# A nanobody against bacterial D-aminoacyl-tRNA deacylase

The target was bacterial D-aminoacyl-tRNA deacylase, an enzyme that removes D-amino acids from mischarged tRNAs.

Target sequence: MVALVQRVSEAAVEIDGAPVGAIEHGLLILLGVHEDDTRTESAWCAEKCARLRVFPDADGKMDESLLDTGGDALVVPQFTLYGDTSVGNRPSFTEAAPPDRADRLYEHFVRELEGHLGQDVPTGEFGAMMDVRLTNDGPVTLWVERRADE

Starting nanobody sequence: QVQLQESGGGLVQAGGSLRLSCTTSGFTYSPLIISWFRQAPGEEREFVGAIVASLGLTDYADSVKGRFTISRDNAKNTFYLQMNSLKTEDTAVYYCAKNKPVAEFSLAEDYEYWGQGTQVTVSS

Modelled complex:
């Protein structure tokens, strides 16, 4: 499972010109589900995102998590994170989980993250065409990955 | 202390216009996301519209679409509901509301902070 994490001052998901989820200060999380993923990888990634120390403390050092700041998370499904471009200019997505499995593990990730944060986590819509709008605050962008064979 | 305060309600004739204000205070950051609701006597709170101000996104209930407009002032501490072509059915107490994360804009139960409300009465 991969979470591409961006620190944001604001983010929203728009479908057909209407916002379906929005946050202010927090993390935008683009989530890719691997074909080998289980609930173990999903739970690990969710806890990591909740505890990731990327927010400034009183001294301006990146030492605070979502849990410490009470910041928000917005989770968007992004299977294209498993795009392989190593051979040609057309991406291959063979390592991405099949849609039904990806949707279940995406929902599991969201529920695990909500459990850590103690609040609702807005999402995009799985399988929808979405406009994602954000202001990256920093910028700060991190690749958080867990594989089933680790 | 986090506070929302509505103002600008009153009596107006059908076909008239009214502008409501929502003043915000006590937030760590100036709010970017505000929703408007209304409640007629004996009814549940009804979604009117929402704004995600700095991203330039708005959404409206079908009953008010094209007649109502939500905006934010340049000081970023006051939100407006401009109501045009008012109907007797628009008679209600109007509330502004804030939830920190927004998963469902139209669900009043998802909102943590509410103003006291301002009465709008549309006469025939």
């Amino acid at each position: 499972m991969v979470a591409l994490v961006q620190r944001v001052s604001e983010a929203a998901v728009e479908i057909d010109g209407a916002p379906v989820g929005a946050i202010e200060h927090g993390l935008l999380i683009l989530l890719g589900v691997h074909e080998d993923d289980t609930r173990t990888e999903s739970a690990w990634c969710a806890e990591k995102c909740a505890r990731l120390r990327v927010f400034p403390d009183a001294d301006g050092k990146m030492d605070e998590s979502l849990l410490d700041t009470g910041g928000d998370a917005l989770v968007v499904p992004q299977f294209t994170l498993y795009g392989d471009t190593s051979v040609g200019n057309r991406p291959s997505f063979t390592e991405a989980a099949p849609p039904d499995r990806a949707d279940r593990l995406y929902e599991h990730f969201v529920r695990e993250l909500e459990g850590h944060l103690g609040q609702d986590v807005p999402t995009g819509e799985f399988g929808a065409m979405m406009d994602v709008r954000l202001t990256n605050d920093g910028p700060v962008t991190l690749w958080v990955e867990r594989r089933a064979d680790e | 202390q986090v506070q929302l305060q509505e103002s600008g309600g009153g009596l107006v004739q059908a076909g008239g216009s009214l502008r409501l204000s929502c003043t915000t205070s006590g937030f760590t950051y100036s709010p970017l996301i505000i929703s408007w609701f209304r409640q007629a006597p004996g009814e549940e709170r009804e979604f009117v519209g929402a704004i995600v101000a700095s991203l330039g996104l708005t959404d409206y209930a079908d009953s008010v679409k094209g007649r109502f407009t939500i905006s934010r002032d340049n000081a970023k501490n006051t939100f407006y509901l401009q109501m045009n072509s008012l109907k007797t059915e628009d008679t209600a107490v109007y509330y502004c509301a804030k939830n920190k994360p927004v998963a469902e804009f139209s669900l009043a139960e998802d909102y943590e902070y509410w103003g006291q409300g301002t009465q709008v009465t549309v006469s025939s």

The site lay along the target's strands and loops from Glu10 to His25, flanked by Asp72, Pro122 and Arg133. It mixed acidic side chains, including Glu24, with small nonpolar ones such as Pro19 and Ala22. Numbering is sequential along each chain and follows no antibody scheme.

All structures were computed, and effects on binding were inferred from their scored interfaces rather than measured. Each step mutated the nanobody in its best form so far, called the reference, which stayed in place unless a variant surpassed it.

## 1. Leu32Tyr + Ser54Tyr

In the starting nanobody, Leu32 of CDR1 lay against the target's Glu10 and Glu24, while Ser54 of CDR2 hydrogen-bonded to Glu10. Placing tyrosine at both positions was predicted to be very harmful. The complex could not be modelled reliably, perhaps because the rings crowded the surface around Glu10.

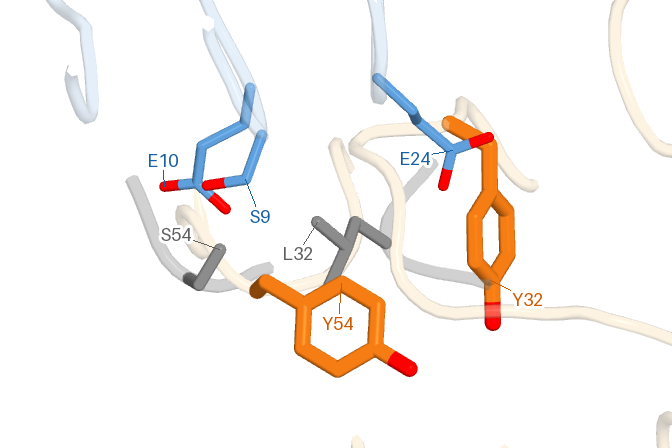
Leu32Tyr + Ser54Tyr overlaid on the reference pose, with old side chains gray, new ones orange, and target Ser9, Glu10 and Glu24 blue. Throughout, dashed lines are the polar contacts of just the one model drawn; only those that persist from model to model count as bonds in the text.

## 2. Leu57Asn

Leu57 in CDR2 rested on target Glu14, Pro19 and Arg133. With asparagine there, predicted binding was weaker, and no dependable pose emerged. The two side chains are similar in size, so the likely cost was the loss of nonpolar contact with the proline and the carbon stems of the charged residues.

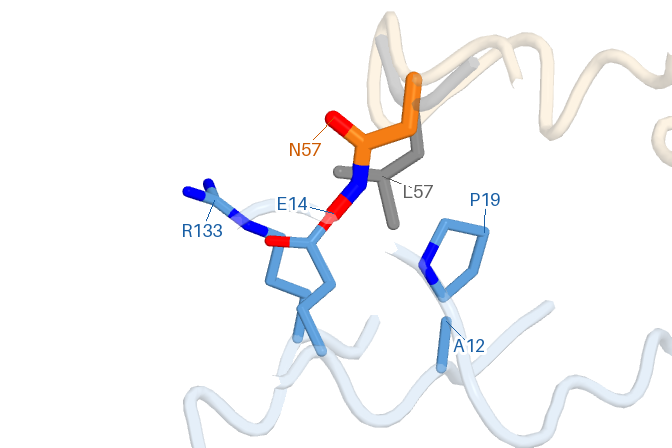
Leu57Asn beside target Ala12, Glu14, Pro19 and Arg133.

## 3. Val102Asn + Phe105Pro

Within CDR3, Val102 shared a main-chain hydrogen bond with target Ala22, and Phe105 covered target Pro19. The double mutant was far inferior by the score, and its placement was uncertain. Proline removes an aromatic face and restricts the backbone, but either mutation could have unsettled the loop.

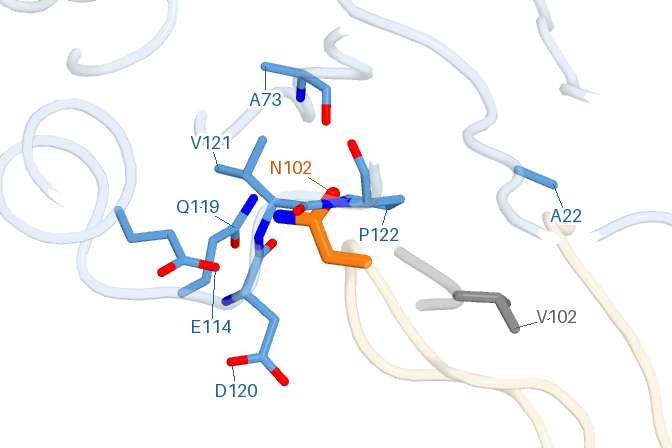
Val102Asn overlaid on the reference pose near target Ala22, Asp120 and Pro122.

## 4. Leu32Arg + Phe105Thr

Arginine replaced Leu32, which touched target Glu10 and Glu24, and threonine replaced Phe105 over target Pro19. Predicted binding was greatly reduced. No trustworthy arrangement was found. Any attraction between arginine and the glutamates may have been outweighed by lost packing at one or both positions.

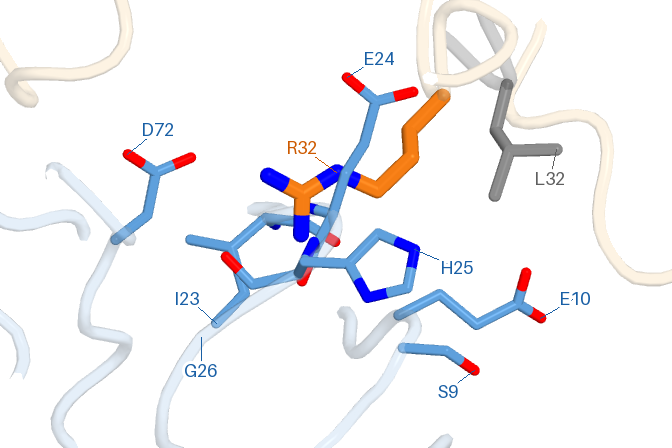
Leu32Arg overlaid on the reference pose near target Glu10, Glu24 and His25.

## 5. Ser54Lys + Asp110Arg

Positive charges replaced Ser54, the hydrogen-bond partner of target Glu10, and CDR3's Asp110, which sat near the like-charged target Asp120. Together they were expected to hurt severely. The resulting model was too uncertain to show why, although complementing the site's charge was evidently not sufficient.

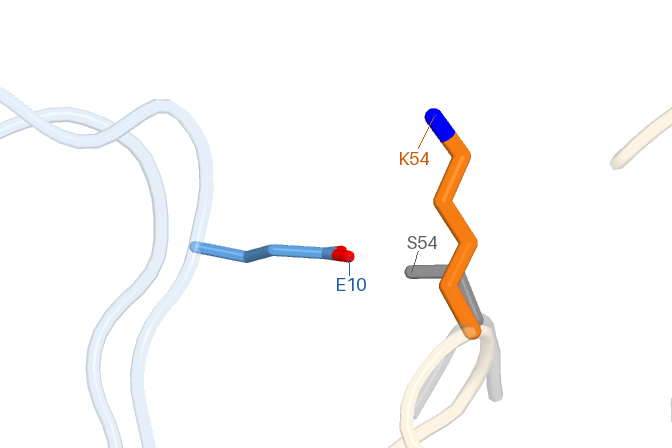
Ser54Lys beside target Glu10.

## 6. Val52Tyr

Val52 in CDR2 only grazed target Pro19 and Ala22. Its enlargement to tyrosine was predicted to be harmful. The nanobody no longer had a well-defined position, which suggested that the space beside valine could not accommodate a phenol ring.

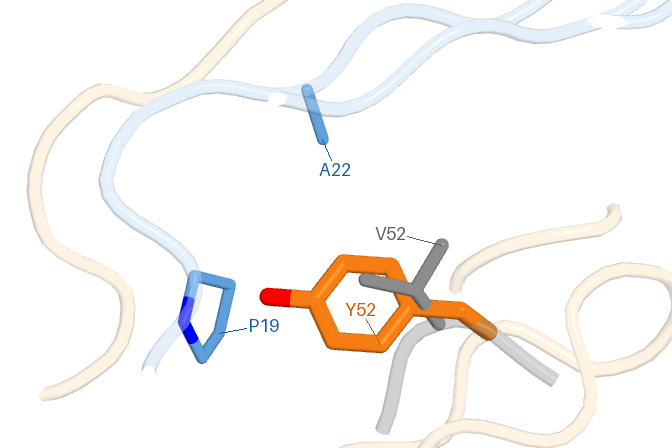
Val52Tyr beside target Pro19 and Ala22.

## 7. Pro101Arg + Phe105Pro

This step exchanged CDR3's Pro101, seated against target Asp72 and Pro122, for arginine, and put proline where Phe105 met target Pro19. Predicted binding was much weaker, with no reliable structure to inspect. Moving a proline along the loop may have changed its shape, and losing the phenyl ring may also have mattered.

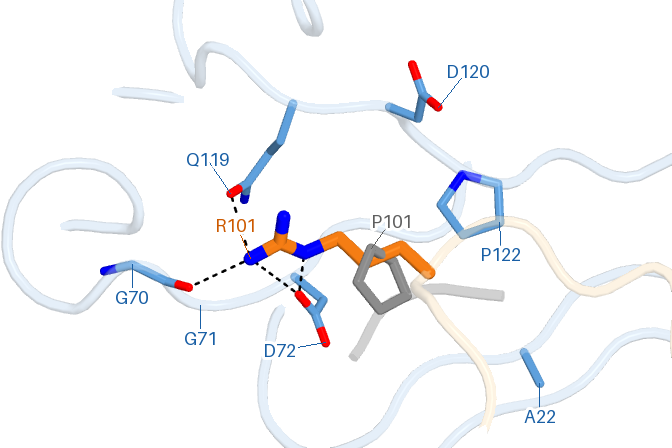
Pro101Arg among target Asp72, Gln119, Asp120 and Pro122.

## 8. Tyr29Thr + Lys100Tyr

Tyr29 in CDR1 leaned on target His25. Lys100 in CDR3 touched target Asp72 and hydrogen-bonded to the backbone of target Gly70. With threonine and tyrosine in their respective places, predicted binding was greatly improved, and the variant became the reference.

Thr29 still touched His25, while Tyr100 lay against target Glu24. The nanobody's Ile33 and Val52 gained contact with target Glu10, and Val52 also settled onto Pro19. A closer overall fit may explain the gain, which could not be assigned to either mutation alone.

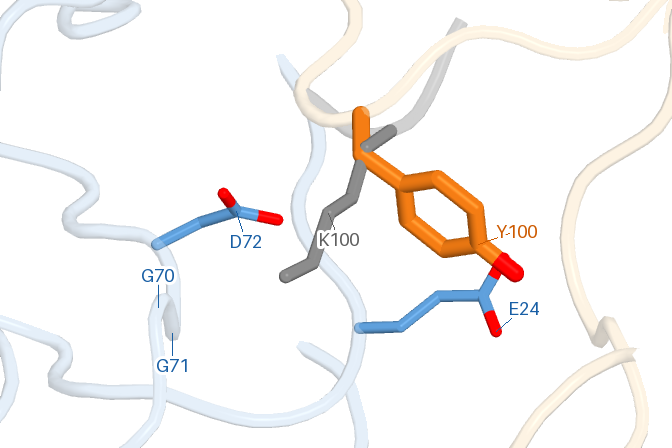
Lys100Tyr near target Glu24, Gly70 and Asp72.

## 9. Ile33Thr + Ser54Asp

Ile33 in CDR1 nestled among target Glu10, Ala22, Ile23 and Glu24, and Ser54 made a backbone hydrogen bond with Glu10. The two substitutions were predicted to be strongly harmful. Thr33 retained a backbone bond to Glu24 but lost the packing, Asp54 brought negative charge close to Glu10, and the nanobody's Phe105 left target Ala22. Both poorer packing and repulsion plausibly contributed.

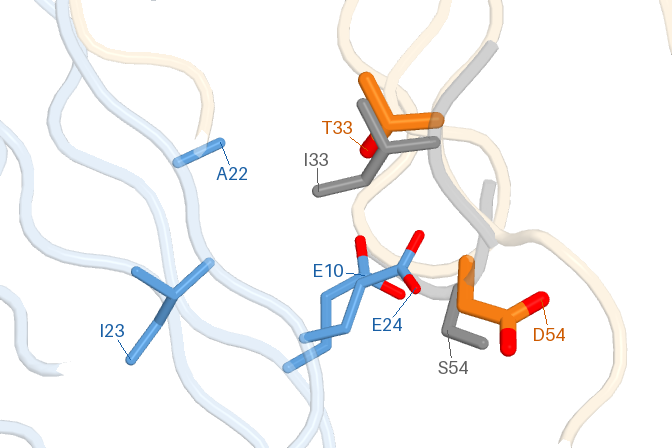
Ile33Thr + Ser54Asp beside target Glu10, Ala22, Ile23 and Glu24.

## 10. Thr29Leu + Leu55Thr

Thr29 touched target His25, whereas Leu55 in CDR2 spanned target Glu10, Ala11, Ala12, Arg133 and Leu134. By the score, this variant was far inferior. Its binding geometry remained unresolved. A short, polar threonine probably covered Leu55's broad patch poorly, though the mutation at position 29 could have shared the blame.

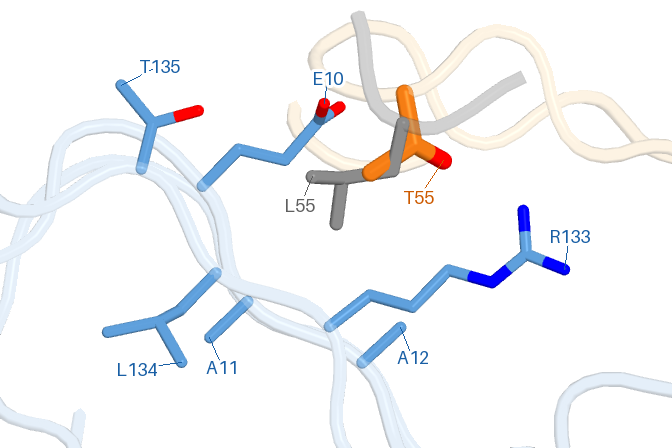
Leu55Thr overlaid on the reference pose near target Glu10, Ala12, Arg133 and Leu134.

## 11. Ser30His

Ser30 in CDR1 just brushed target Glu24. Histidine in its place was expected to hurt. His30 made equally marginal contact, while elsewhere Pro101 reached target Gln119, Ile33 lost target Glu10 and Val52 lost target Pro19. The penalty therefore seemed indirect, possibly a small shift in the nanobody's seating.

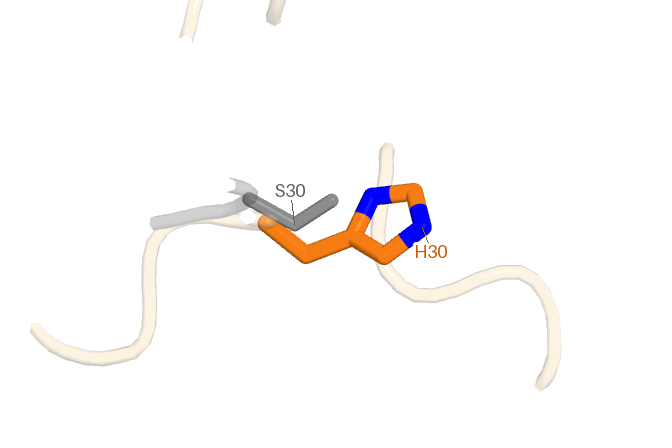
Ser30His, with no target residue near enough to be drawn.

## 12. Tyr100Arg + Phe105Leu

Two CDR3 rings were replaced: Tyr100, against target Glu24, and Phe105, across target Pro19, Gly21 and Ala22. Predicted binding was sharply reduced. Arg100 reached target Gly70 and Asp72, much as the original lysine had, and formed a salt bridge with the aspartate. Leu105 kept only Pro19, and the nanobody's Ile33 and Val52 withdrew from target Glu10. The salt bridge apparently did not repay the lost packing.

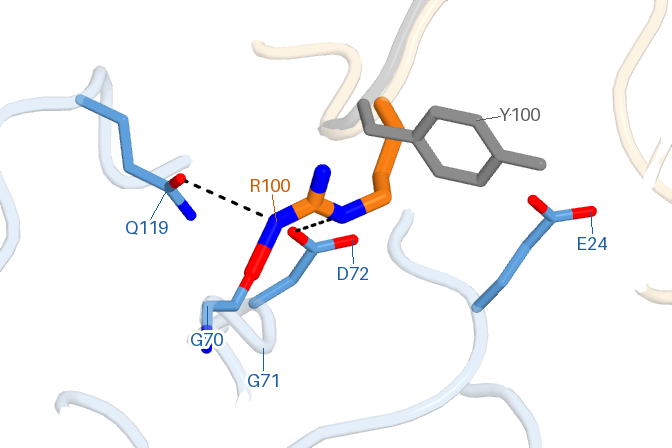
Tyr100Arg near target Glu24, Gly70 and Asp72.

## 13. Pro101Arg

Pro101, still against target Asp72 and Pro122, was now changed to arginine on its own. The mutation was predicted to be helpful and entered the reference.

Arg101 preserved both contacts, reached target Gln119 and formed a salt bridge with Asp72. Its neighbor Tyr100 gained a main-chain hydrogen bond to target Glu24. These additions seemed to outweigh some packing lost by the nanobody's Ile33 and Val52. The result also cast suspicion on Phe105Pro in step 7, although the reference had since changed.

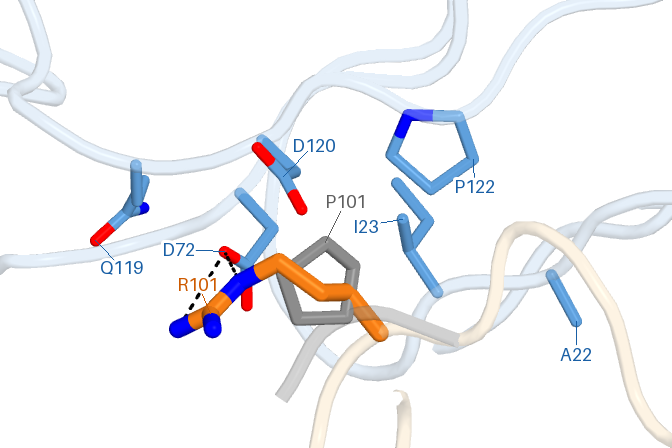
Pro101Arg beside target Asp72, Gln119 and Pro122.

## 14. Thr29Phe

In the new reference, Thr29 had no persistent contact with the target. Phenylalanine left predicted binding essentially unchanged and was not adopted at this step. Its ring reached target His25, but that contact appeared to add little.

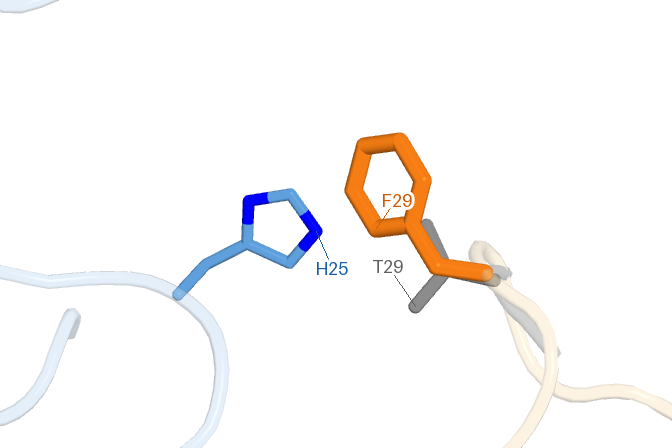
Thr29Phe beside target His25.

## 15. Ile33Val + Lys98Gly

Both mutations shortened side chains: Ile33 lay along target Ala22, Ile23 and Glu24, and Lys98 in CDR3 formed a salt bridge with Glu24. The pair was expected to hurt badly, and gave no convincing pose. Glycine cannot supply that salt bridge and may have loosened the loop, while valine offered less surface for packing.

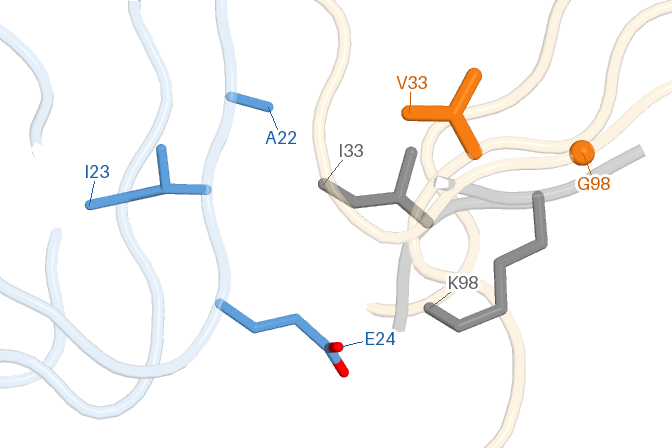
Ile33Val + Lys98Gly beside target Ala22, Ile23 and Glu24.

## 16. Val102Met + Phe105Tyr

Val102 paired its backbone with target Ala22, and Phe105 stretched over the target from Pro19 to Ala22. With methionine and tyrosine, predicted binding was far weaker. The complex was poorly defined. The longer chain or the added hydroxyl may have disturbed a close fit along this strand.

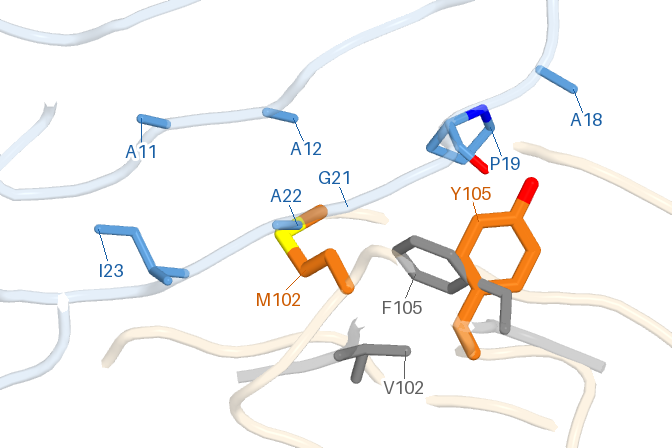
Val102Met + Phe105Tyr overlaid on the reference pose near target Pro19, Gly21 and Ala22.

## 17. Ser30Asp + Ile33Val

Ser30 had no lasting target contact, while Ile33 rested on target Ala22, Ile23 and Glu24. The variant proved markedly inferior by the score. Val33 held only its backbone bond to Glu24, and Leu55 lost target Leu134, despite new contacts from the nanobody's Thr29, Val52 and Ser54. Reduced packing was a likely cause, though Asp30 also placed a like charge at the fringe of Glu24.

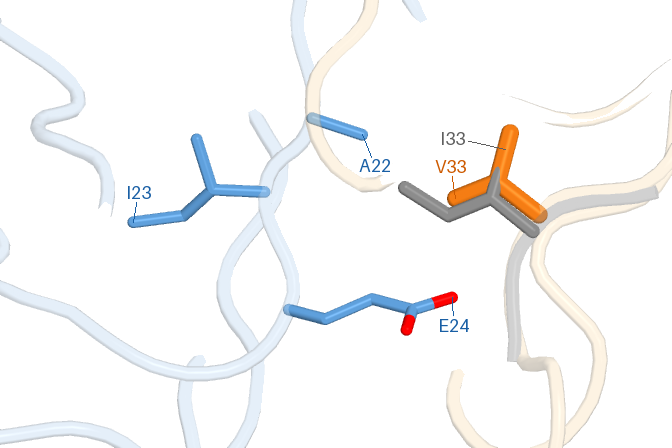
Ile33Val beside target Ala22, Ile23 and Glu24.

## 18. Thr29Phe + Asp110Ser

Neither Thr29 nor Asp110 consistently touched the target in the reference. With phenylalanine and serine together, predicted binding was stronger, and both were kept.

Phe29 met target His25, while Ser110 found no regular partner. Because Thr29Phe alone had been neutral, the gain pointed to Asp110Ser or to the combination. The contacts did not explain it, but removing a negative charge may have eased repulsion from the acidic site.

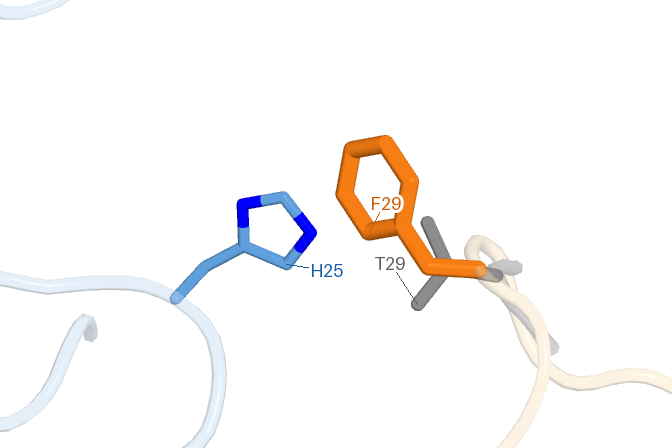
Thr29Phe next to target His25.

## The resulting design

The variant from step 18 was the best overall, with predicted binding far stronger than at the start and a confidently modelled interface. Its net mutations were Tyr29Phe + Lys100Tyr + Pro101Arg + Asp110Ser.

Final nanobody sequence: QVQLQESGGGLVQAGGSLRLSCTTSGFTFSPLIISWFRQAPGEEREFVGAIVASLGLTDYADSVKGRFTISRDNAKNTFYLQMNSLKTEDTAVYYCAKNYRVAEFSLAESYEYWGQGTQVTVSS

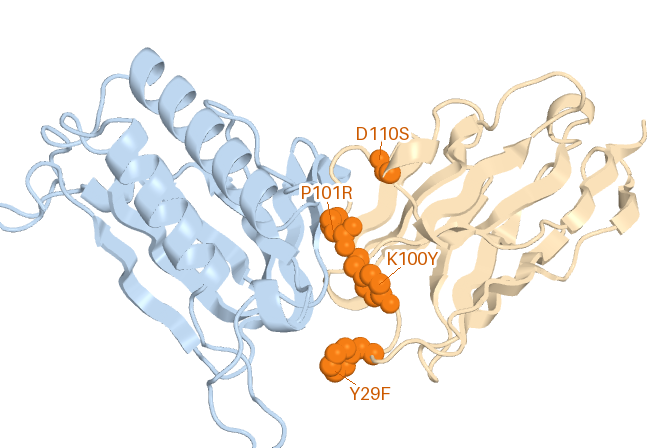
The final complex, with the target pale blue, the nanobody pale orange and side chains that differ from the start as orange spheres.

## What the target wanted from a binder

The predictions favored closely fitted nonpolar side chains. The nanobody's Ile33 covered target Ala22 to Glu24, Leu55 and Leu57 lay around target Arg133, and Phe105 spanned target Pro19 to Ala22. Every variant that altered one of these was inferior by the score, although only Leu57 was tested alone.

Backbone hydrogen bonds from nanobody positions 32, 33, 100 and 102 held the target at Ala22 and Glu24. Positive charge was favored at particular places, with Lys98 facing target Glu24 and Arg101 facing target Asp72. The preferred designs carried tyrosine rather than a basic residue at position 100, and the best combined a neutral serine at 110 with phenylalanine at 29.

The predictions argued against bulky rings at nanobody positions 30 and 52 and a polar replacement for Leu57. Less directly, from paired mutations, they discouraged shortening Ile33 or Leu55, putting charge or bulk at position 54, and replacing Leu32, Lys98, Val102 or Phe105. Even on this acidic surface, an added salt bridge was expected to help only when the main nonpolar contacts survived.